# Tuning a nanobody against CutA

The target is the divalent-cation tolerance protein CutA from Actinomycetes: MCDDVQPTAAEFVTVQTTVEDEPQAERLAAALLDAGLGACVQVSAVRSFYRWKGEVHDDPEQLLTVKTTAAAVPGIKELLTRDHPYEEPELIVQPILDGSPGYLGWVRENTIAPA

The starting binder is a 126-residue nanobody (VHH): QVQLVESGGGPVEAGGSLRLSCAASGRISSSINLAWFRQAPGKEREFLSVLRWRKNVPSIADSVKGRFTMSRDPAKITVYLQMNGLKPEDTAVYYCAAVENPYRRSNYKPSDFDDWGQGTQVTVSS

In silico complex, binder last:
């Protein structure tokens, strides 16, 4: 049996994705909350610099940061595949290494548990 | 290559309405973005709207929001530009454009698009 190369899987994570504008961010945040897939969705204005077709672009976007559990990630991936306005959106999962017990407890209470 | 054919242009009185169509054919992926631009005499091409085909997500330029809407016919690869409350300053050649961009970072400049139709003339009389 192969050993798990990750010594401890994080119970809590953030999930990041970007959309074009505030209305898209609001709709996606509402969908995530309604599905119980995160306790909080923070929306930030960002500027995205990236290369595409040989040119550098500078675009305003809205960054969503979902405070959630690792158990919710498969559902978030499914929701984003279905509802995200982009075909190949940013979807990055980052572990929460530590946090206040009260806040993390609140995240657990407000995120749907897997069956 | 994607081939684009615009139709529905012509003369119209100020305050009137017109619906443009753009039929797309050729090698088309589900990640295609279809856009409307216009070019008035002596002006640069102006972005009007873009639709992400698979997700059916339209974006409309602020300058025409409330008067112009973009939609599609899901039965075939055709997009429409419904233009209401037309003004003489809307007189232009209207172009359909296409690009494959699954990432949807921003496609608002003419140089972002790979394929273009021949254009259809819209003339708004006072």
């Amino acid at each position: 049996m192969c050993d798990d190369v990750q010594p401890t899987a994080a119970e809590f994570v953030t999930v990041q994705t970007t959309v074009e504008d505030e209305p898209q961010a609001e709709r996606l945040a509402a969908a995530l909350l309604d599905a119980g897939l995160g306790a909080c969705v923070q929306v930030s204005a960002v500027r995205s610099f990236y290369r595409w077709k040989g040119e550098v672009h500078d675009d305003p976007e809205q960054l969503l940061t979902v405070k959630t559990t690792a158990a919710a990630v498969p559902g978030i991936k499914e929701l984003l595949t279905r509802d995200h306005p982009y075909e190949e959106p940013e979807l990055i999962v980052q572990p929460i290494l530590d946090g206040s017990p009260g806040y993390l407890g609140w995240v657990r209470e407000n995120t749907i548990a897997p069956a | 290559q994607v081939q684009l054919v615009e139709s529905g242009g012509g003369p119209v009185e100020a305050g009137g309405s017109l619906r443009l169509s753009c039929a797309a054919s050729g090698r088309i992926s589900s990640s295609i973005n279809l856009a409307w631009f216009r070019q008035a005499p002596g002006k640069e091409r102006e972005f009007l709207s873009v639709l992400r085909w698979r997700k059916n997500v339209p974006s409309i330029a602020d300058s025409v929001k409330g008067r112009f809407t973009m939609s599609r016919d899901p039965a075939k690869i055709t997009v429409y530009l419904q233009m209401n409350g037309l003004k003489p300053e809307d007189t232009a050649v209207y172009y359909c454009a296409a690009v494959e961009n699954p990432y949807r970072r921003s496609n608002y400049k003419p140089s972002d698009f790979d394929d273009w139709g021949q254009g259809t003339q819209v003339t708004v009389s006072s």

The site on CutA spans a strand surface carrying Tyr50, Trp52, His57, Asp59 and Glu61, the loop residue Glu20, and a loop running from His84 through Glu87 and Glu88. It is rich in acidic and aromatic side chains.

All structures and binding outcomes here are computed predictions, not measurements. Numbering is sequential along each chain rather than by an antibody scheme. Residues belong to the nanobody unless assigned to CutA or the target.

## CDR3 and the surface around CutA Trp52

The first trial combines p.Asp112Gly and p.Asp114His in CDR3 and is predicted to diminish binding relative to the starting design. Asp112 rests against CutA Trp52 and hydrogen-bonds through its backbone to CutA Lys53, which also forms a salt bridge with Asp114. The variant cannot be placed reliably, perhaps because glycine offers little surface and histidine cannot supply the negative charge.

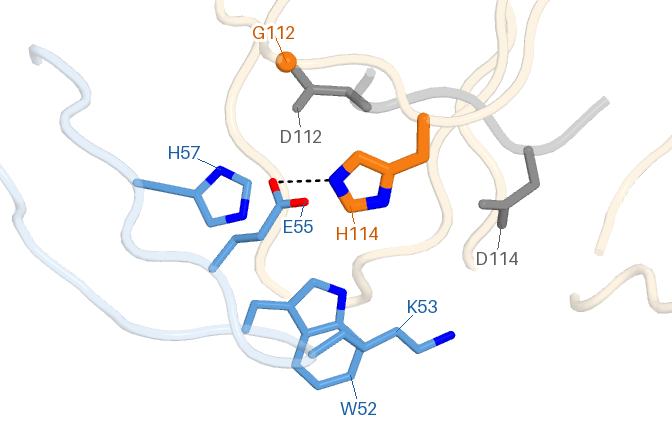
Mutations p.Asp112Gly and p.Asp114His near CutA Trp52 and Lys53, with old side chains gray, new ones orange and target residues blue. Each close-up shows one of several predicted models, with close polar atoms joined by dashes; the text goes by what most predictions agree on, which may be fewer bonds.

Next, p.Lys55Trp in CDR2, with p.Ser106Lys and p.Lys109His in CDR3, is predicted to diminish binding. Lys55 hydrogen-bonds to the backbone of CutA Thr81 and His84, Lys109 pairs with CutA Glu55, and Ser106 only grazes the target. No dependable complex emerges. A bulky indole is probably a poor substitute for a slender amine that reaches backbone carbonyls.

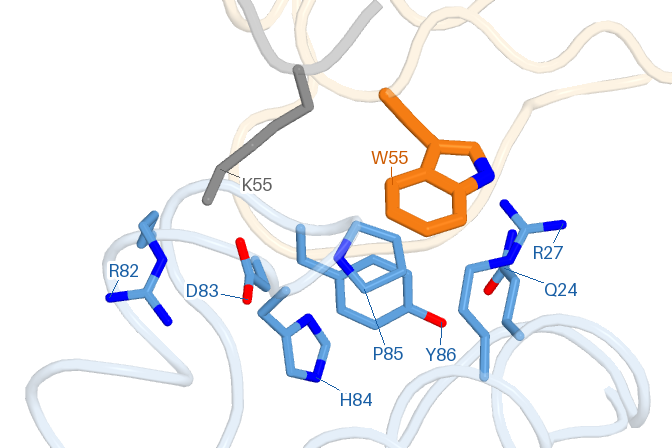
Mutation p.Lys55Trp near CutA His84, Pro85 and Tyr86.

Predicted binding also diminishes with p.Tyr103Arg and p.Ser106Pro. Tyr103 lies against CutA Glu88, so arginine looks like a natural partner, yet the variant's position is uncertain. Either the ring matters more than charge here or proline distorts CDR3.

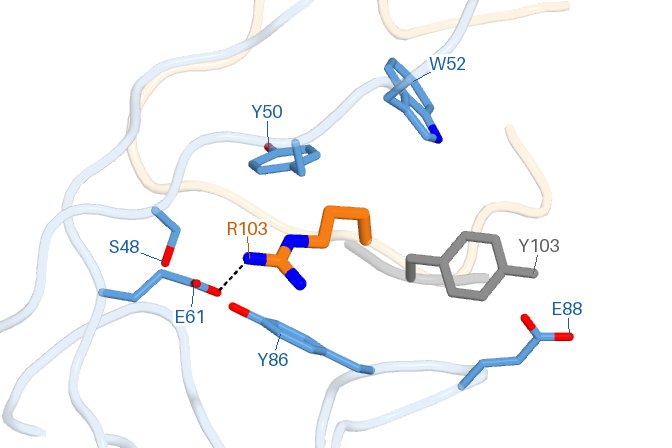
Mutation p.Tyr103Arg with CutA Tyr86 and Glu88.

Together, p.Asn101Phe, p.Tyr103Phe and p.Asn107Arg are predicted to boost binding greatly. Asn101 touches CutA Trp52, whereas Phe101 covers both Tyr50 and Trp52 of the target. Phe103 keeps the contact with CutA Glu88. Asn107 merely brushes the target's Trp52, but Arg107 lies against it, hydrogen-bonds to CutA Tyr50 and His57, and forms a salt bridge with CutA Asp59.

Elsewhere, Arg54 gains a hydrogen bond to the backbone of CutA Glu87, while Tyr108 loses its bond to CutA Glu20. Fuller coverage of the aromatic patch plausibly explains the gain, though credit cannot be divided. All three mutations enter the running best.

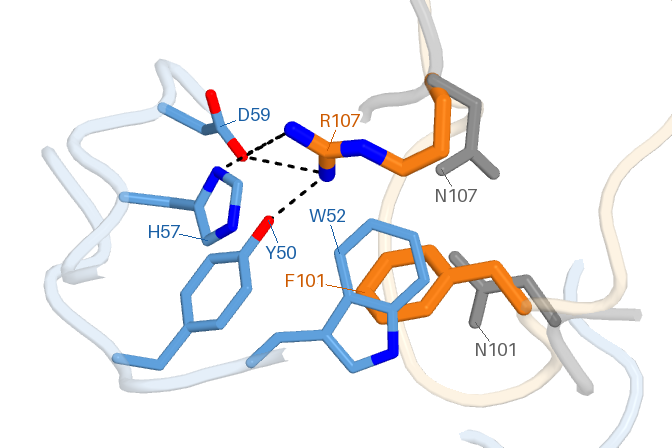
Mutations p.Asn107Arg and p.Asn101Phe against CutA Tyr50, Trp52, His57 and Asp59.

## The acidic patches

The pair p.Ser59Leu and p.Arg105Glu is predicted to diminish binding sharply. In the running best, Ser59 of CDR2 hydrogen-bonds to CutA Glu20. Arg105 forms a salt bridge with that same glutamate and lies along CutA Asp59 and Glu61. The variant has no well-defined placement, likely because it puts a negative charge among carboxylates while also removing a hydrogen-bonding hydroxyl.

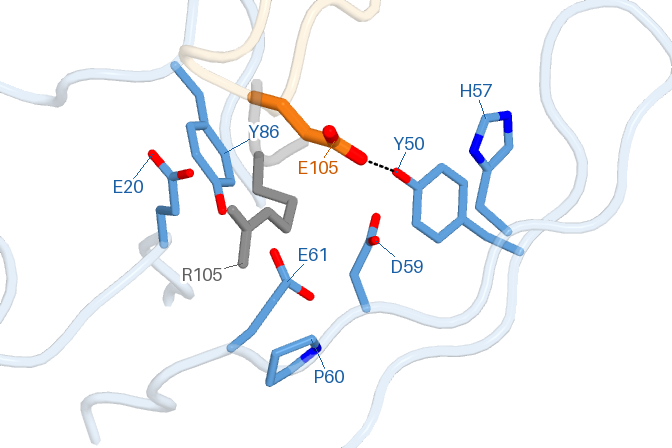
Mutation p.Arg105Glu among CutA Glu20, Asp59 and Glu61.

With p.Ser106Ala, p.Tyr108Pro and p.Lys109Arg, predicted binding is again greatly diminished. Ser106 now hydrogen-bonds to CutA Glu20, Tyr108 skims CutA Asp59, and Lys109 has no lasting partner. The complex becomes uncertain. Alanine lacks the hydroxyl, and proline may force an unsuitable turn in the loop.

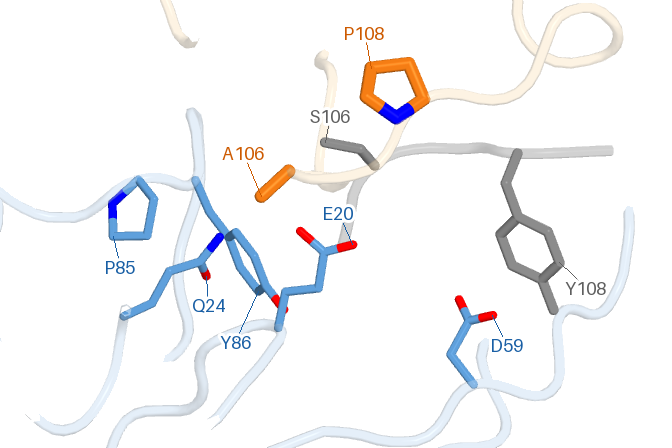
Mutations p.Ser106Ala and p.Tyr108Pro near CutA Glu20 and Asp59.

Combining p.Arg54Glu with p.Ser106Tyr is predicted to diminish binding substantially. Arg54, in CDR2, sits against CutA Glu87 and bonds to its backbone, so a glutamate there risks repulsion. Tyrosine keeps a hydroxyl at 106 but probably holds it too far out to mimic serine's bond to CutA Glu20. No reliable arrangement is found to confirm either idea.

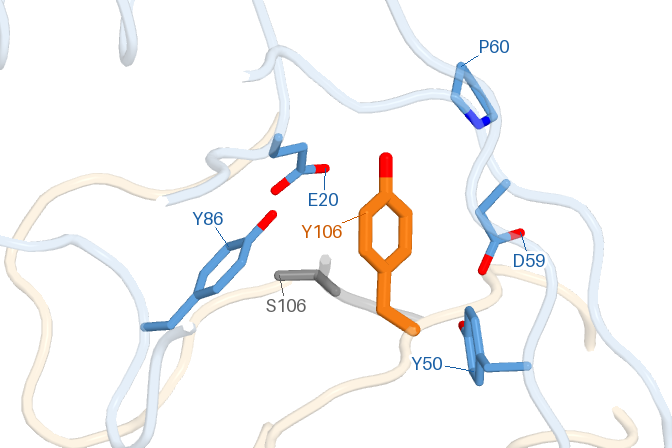
Mutation p.Ser106Tyr, overlaid on the earlier design's pose, near CutA Glu20, Asp59 and Tyr86.

For p.Arg54Lys with p.Phe103Leu, the prediction is strongly diminished binding. The original residues meet CutA Glu87 and Glu88, respectively, and the variant cannot be positioned with confidence. Since charge and hydrophobicity are both conserved, shape may be the issue: each mutation removes a flat group, a guanidinium or an aromatic ring.

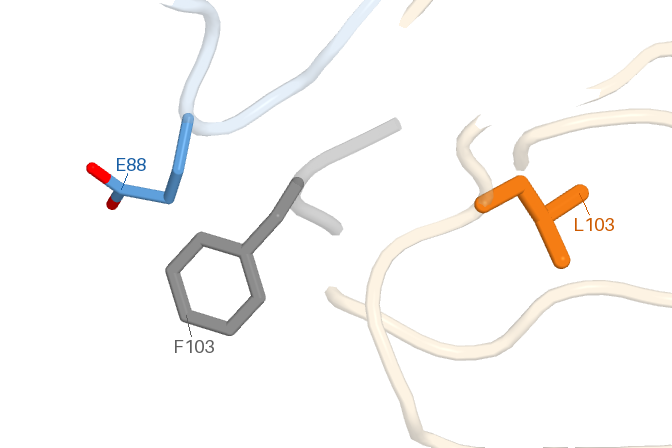
Mutation p.Phe103Leu, overlaid on the earlier design's pose, beside CutA Glu88.

The CDR3 mutations p.Glu100Met and p.Arg107Ile are predicted to diminish binding heavily. Glu100 hardly meets CutA Trp52, whereas Arg107 ties together the target's Tyr50, Trp52, His57 and Asp59. The variant's placement is unresolved. Isoleucine is the likelier cause, since it offers neither side-chain hydrogen bonds nor a positive charge.

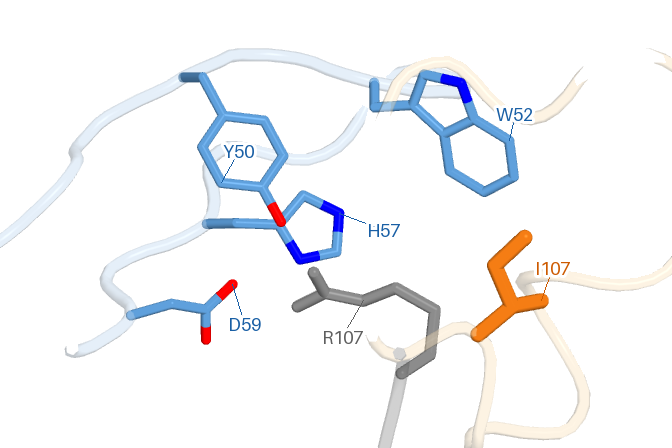
Mutation p.Arg107Ile with CutA Tyr50, Trp52, His57 and Asp59.

## CutA Glu87, Glu88 and the interface rim

A trial of p.Ser31Tyr in CDR1 and p.Tyr108Arg in CDR3 is predicted to boost binding. Ser31 touches CutA Glu87, while the larger Tyr31 spans CutA Glu87 and Glu88 and hydrogen-bonds to the latter. Arg108 trades tyrosine's glancing contact with CutA Asp59 for a salt bridge with CutA Glu20. Both supply a partner for a carboxylate, so either could contribute, and both join the running best.

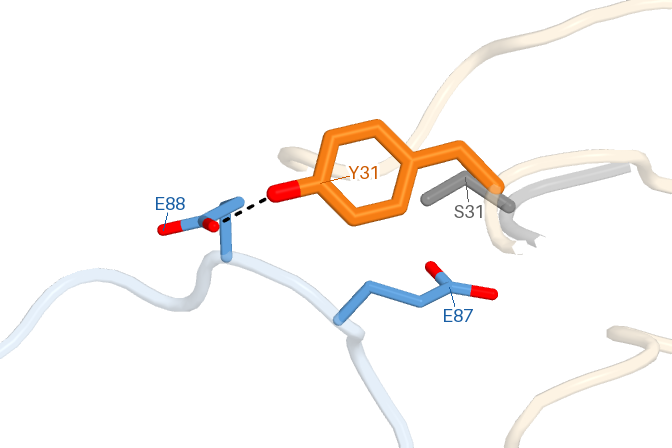
Mutation p.Ser31Tyr beside CutA Glu87 and Glu88.

Introducing p.Arg52Phe in CDR2 along with p.Arg108His is predicted to diminish binding markedly. Phe52 still lies against the target loop, but loses arginine's salt bridge to CutA Glu87 and hydrogen bond to the backbone of CutA Pro85. His108 scarcely reaches CutA Glu20, and Ser59 loses its bond there too. Arg54 gains a salt bridge with CutA Glu88, apparently too little to compensate.

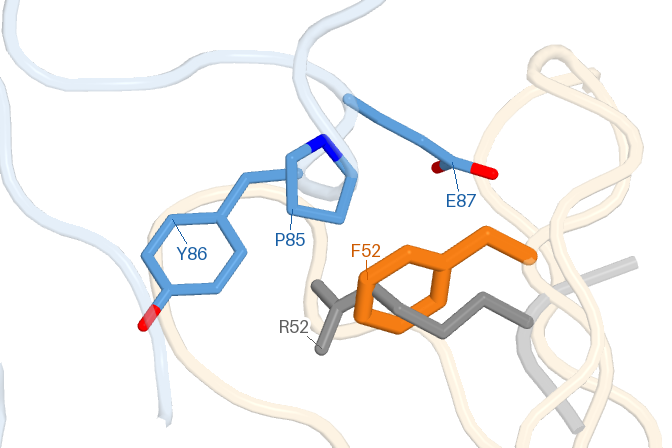
Mutation p.Arg52Phe against CutA Pro85, Tyr86 and Glu87.

In CDR3, p.Val99Gln and p.Asp114Arg are together predicted to diminish binding. Val99 sits against CutA Trp52, which the polar Gln99 only brushes. Arg114 gives up aspartate's salt bridge with CutA Lys53 and finds no stable replacement. As with the earlier histidine, this suggests that position 114 is better left acidic.

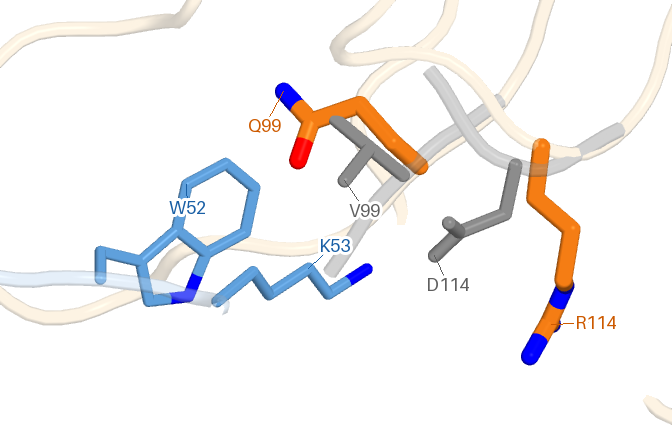
Mutations p.Val99Gln and p.Asp114Arg near CutA Trp52 and Lys53.

Modelled binding diminishes steeply with p.Tyr31Lys and p.Arg54Ile. Lys31 preserves tyrosine's contacts with CutA Glu87 and Glu88 and forms a salt bridge with the latter. However, Ile54 largely loses arginine's contact with CutA Glu87, Lys55 also leaves that residue, and Ser59 stops bonding to CutA Glu20. The new ion pair seemingly cannot offset a loosened CDR2.

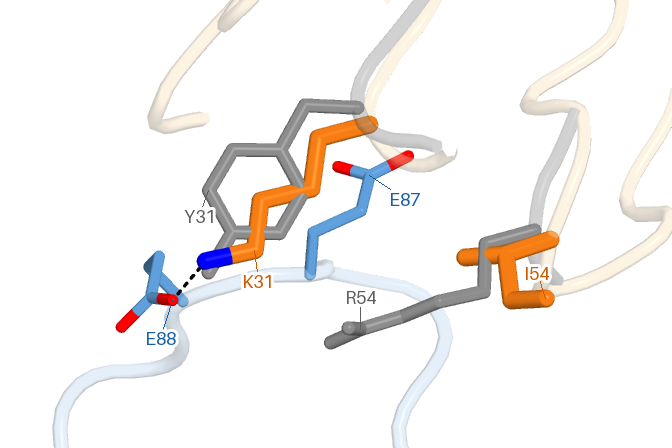
Mutations p.Tyr31Lys and p.Arg54Ile beside CutA Glu87 and Glu88.

## The strand surface and the CutA His84 loop

The combination p.Trp53Arg, p.Arg105Asp and p.Arg108Lys is predicted to diminish binding severely. Trp53 of CDR2 has only marginal contact with CutA Glu87, Arg108 pairs with CutA Glu20, and Arg105 lies against the target's Glu20, Pro60 and Glu61. No trustworthy complex results. Lysine conserves the charge at 108, so suspicion falls mainly on another acid placed at 105.

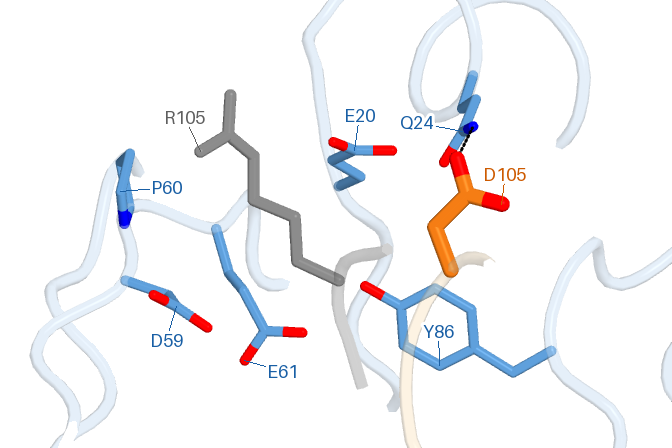
Mutation p.Arg105Asp among CutA Glu20, Asp59, Pro60 and Glu61.

The CDR3 pair p.Arg104His and p.Arg107Lys is predicted to boost binding. Lys107 reproduces arginine's contacts with CutA Tyr50, Trp52, His57 and Asp59. His104 stays against CutA Tyr50 and Glu61 and hydrogen-bonds to the latter, but gives up arginine's hydrogen bonds to CutA Thr18 and Ser48 and salt bridges to CutA Glu61 and Glu90. Arg52 also loses its bond to the backbone of CutA Pro85. These contacts do not explain the gain. Both mutations are carried into the running best.

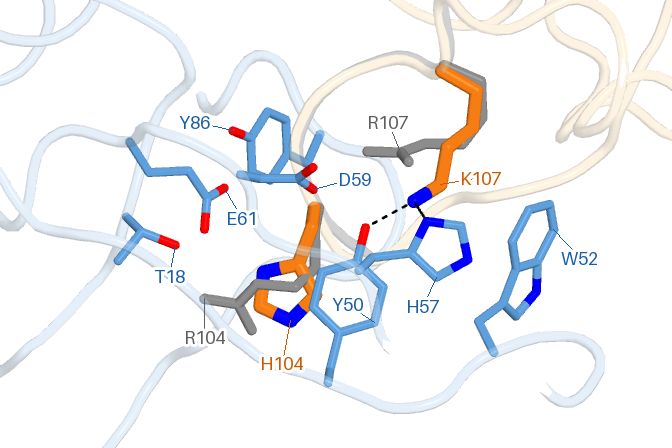
Mutations p.Arg104His and p.Arg107Lys with CutA Tyr50, Trp52, His57, Asp59 and Glu61.

Applied together, p.Lys55Glu, p.Phe103Ile and p.Arg105Ser are predicted to diminish binding considerably. Glutamate cannot donate Lys55's hydrogen bonds to the backbone of CutA Thr81 and His84. Isoleucine removes the ring beside CutA Glu88, and serine is probably too short to cover the acidic patch as Arg105 does. The variant has no reliable placement, and any of the three could be responsible.

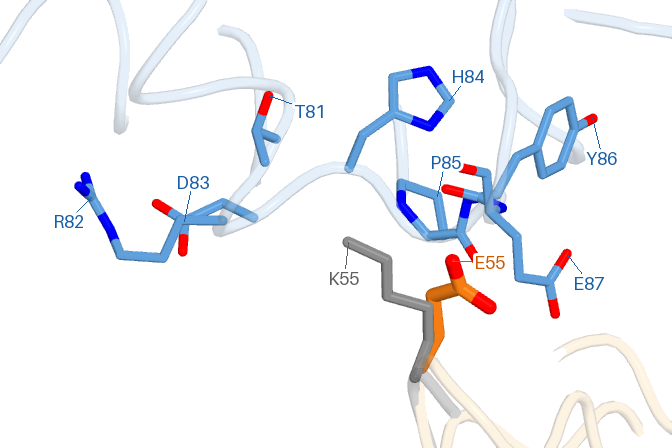
Mutation p.Lys55Glu, overlaid on the earlier design's pose, near CutA Thr81, His84 and Glu87.

## What CutA wants from a binder

The best design overall carries p.Ser31Tyr, p.Asn101Phe, p.Tyr103Phe, p.Arg104His, p.Asn107Lys and p.Tyr108Arg. It has a confidently modelled interface and is predicted to bind far better than the starting nanobody.

Its sequence is: QVQLVESGGGPVEAGGSLRLSCAASGRISSYINLAWFRQAPGKEREFLSVLRWRKNVPSIADSVKGRFTMSRDPAKITVYLQMNGLKPEDTAVYYCAAVEFPFHRSKRKPSDFDDWGQGTQVTVSS

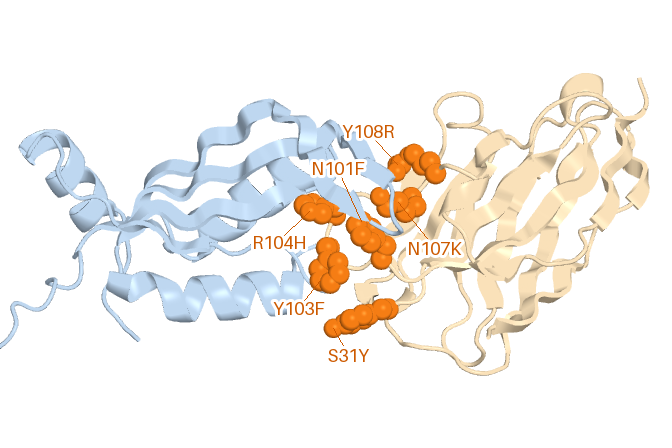
The final complex, with CutA pale blue, the nanobody pale orange and side chains that differ from the start as orange spheres.

Every trial changes several residues, so preferences at single positions are inferences. Over CutA Tyr50 and Trp52, the predictions favor nonpolar cover from Val99 and Phe101, plus a long cation at 107, lysine or arginine, that reaches CutA Asp59. Histidine suits position 104, beside CutA Glu61. Around CutA Glu20, they favor arginines at 105 and 108 and small hydroxyls from Ser59 and Ser106.

Along the target's loop from His84 to Glu88, they favor Arg52, Arg54 and Lys55, with tyrosine at 31 and an aromatic ring at 103. Pro102 bonds to this loop backbone to backbone, though it is never varied. CutA Lys53 is the exception to the acidic theme and pairs with Asp114.

The predictions argue against acids at 54, 55 or 105, aliphatic replacements at 103 or 107, prolines at 106 or 108, and a positive charge at 114. Extra positive charge alone is not enough: the favored side chains have the length and shape to reach a specific partner.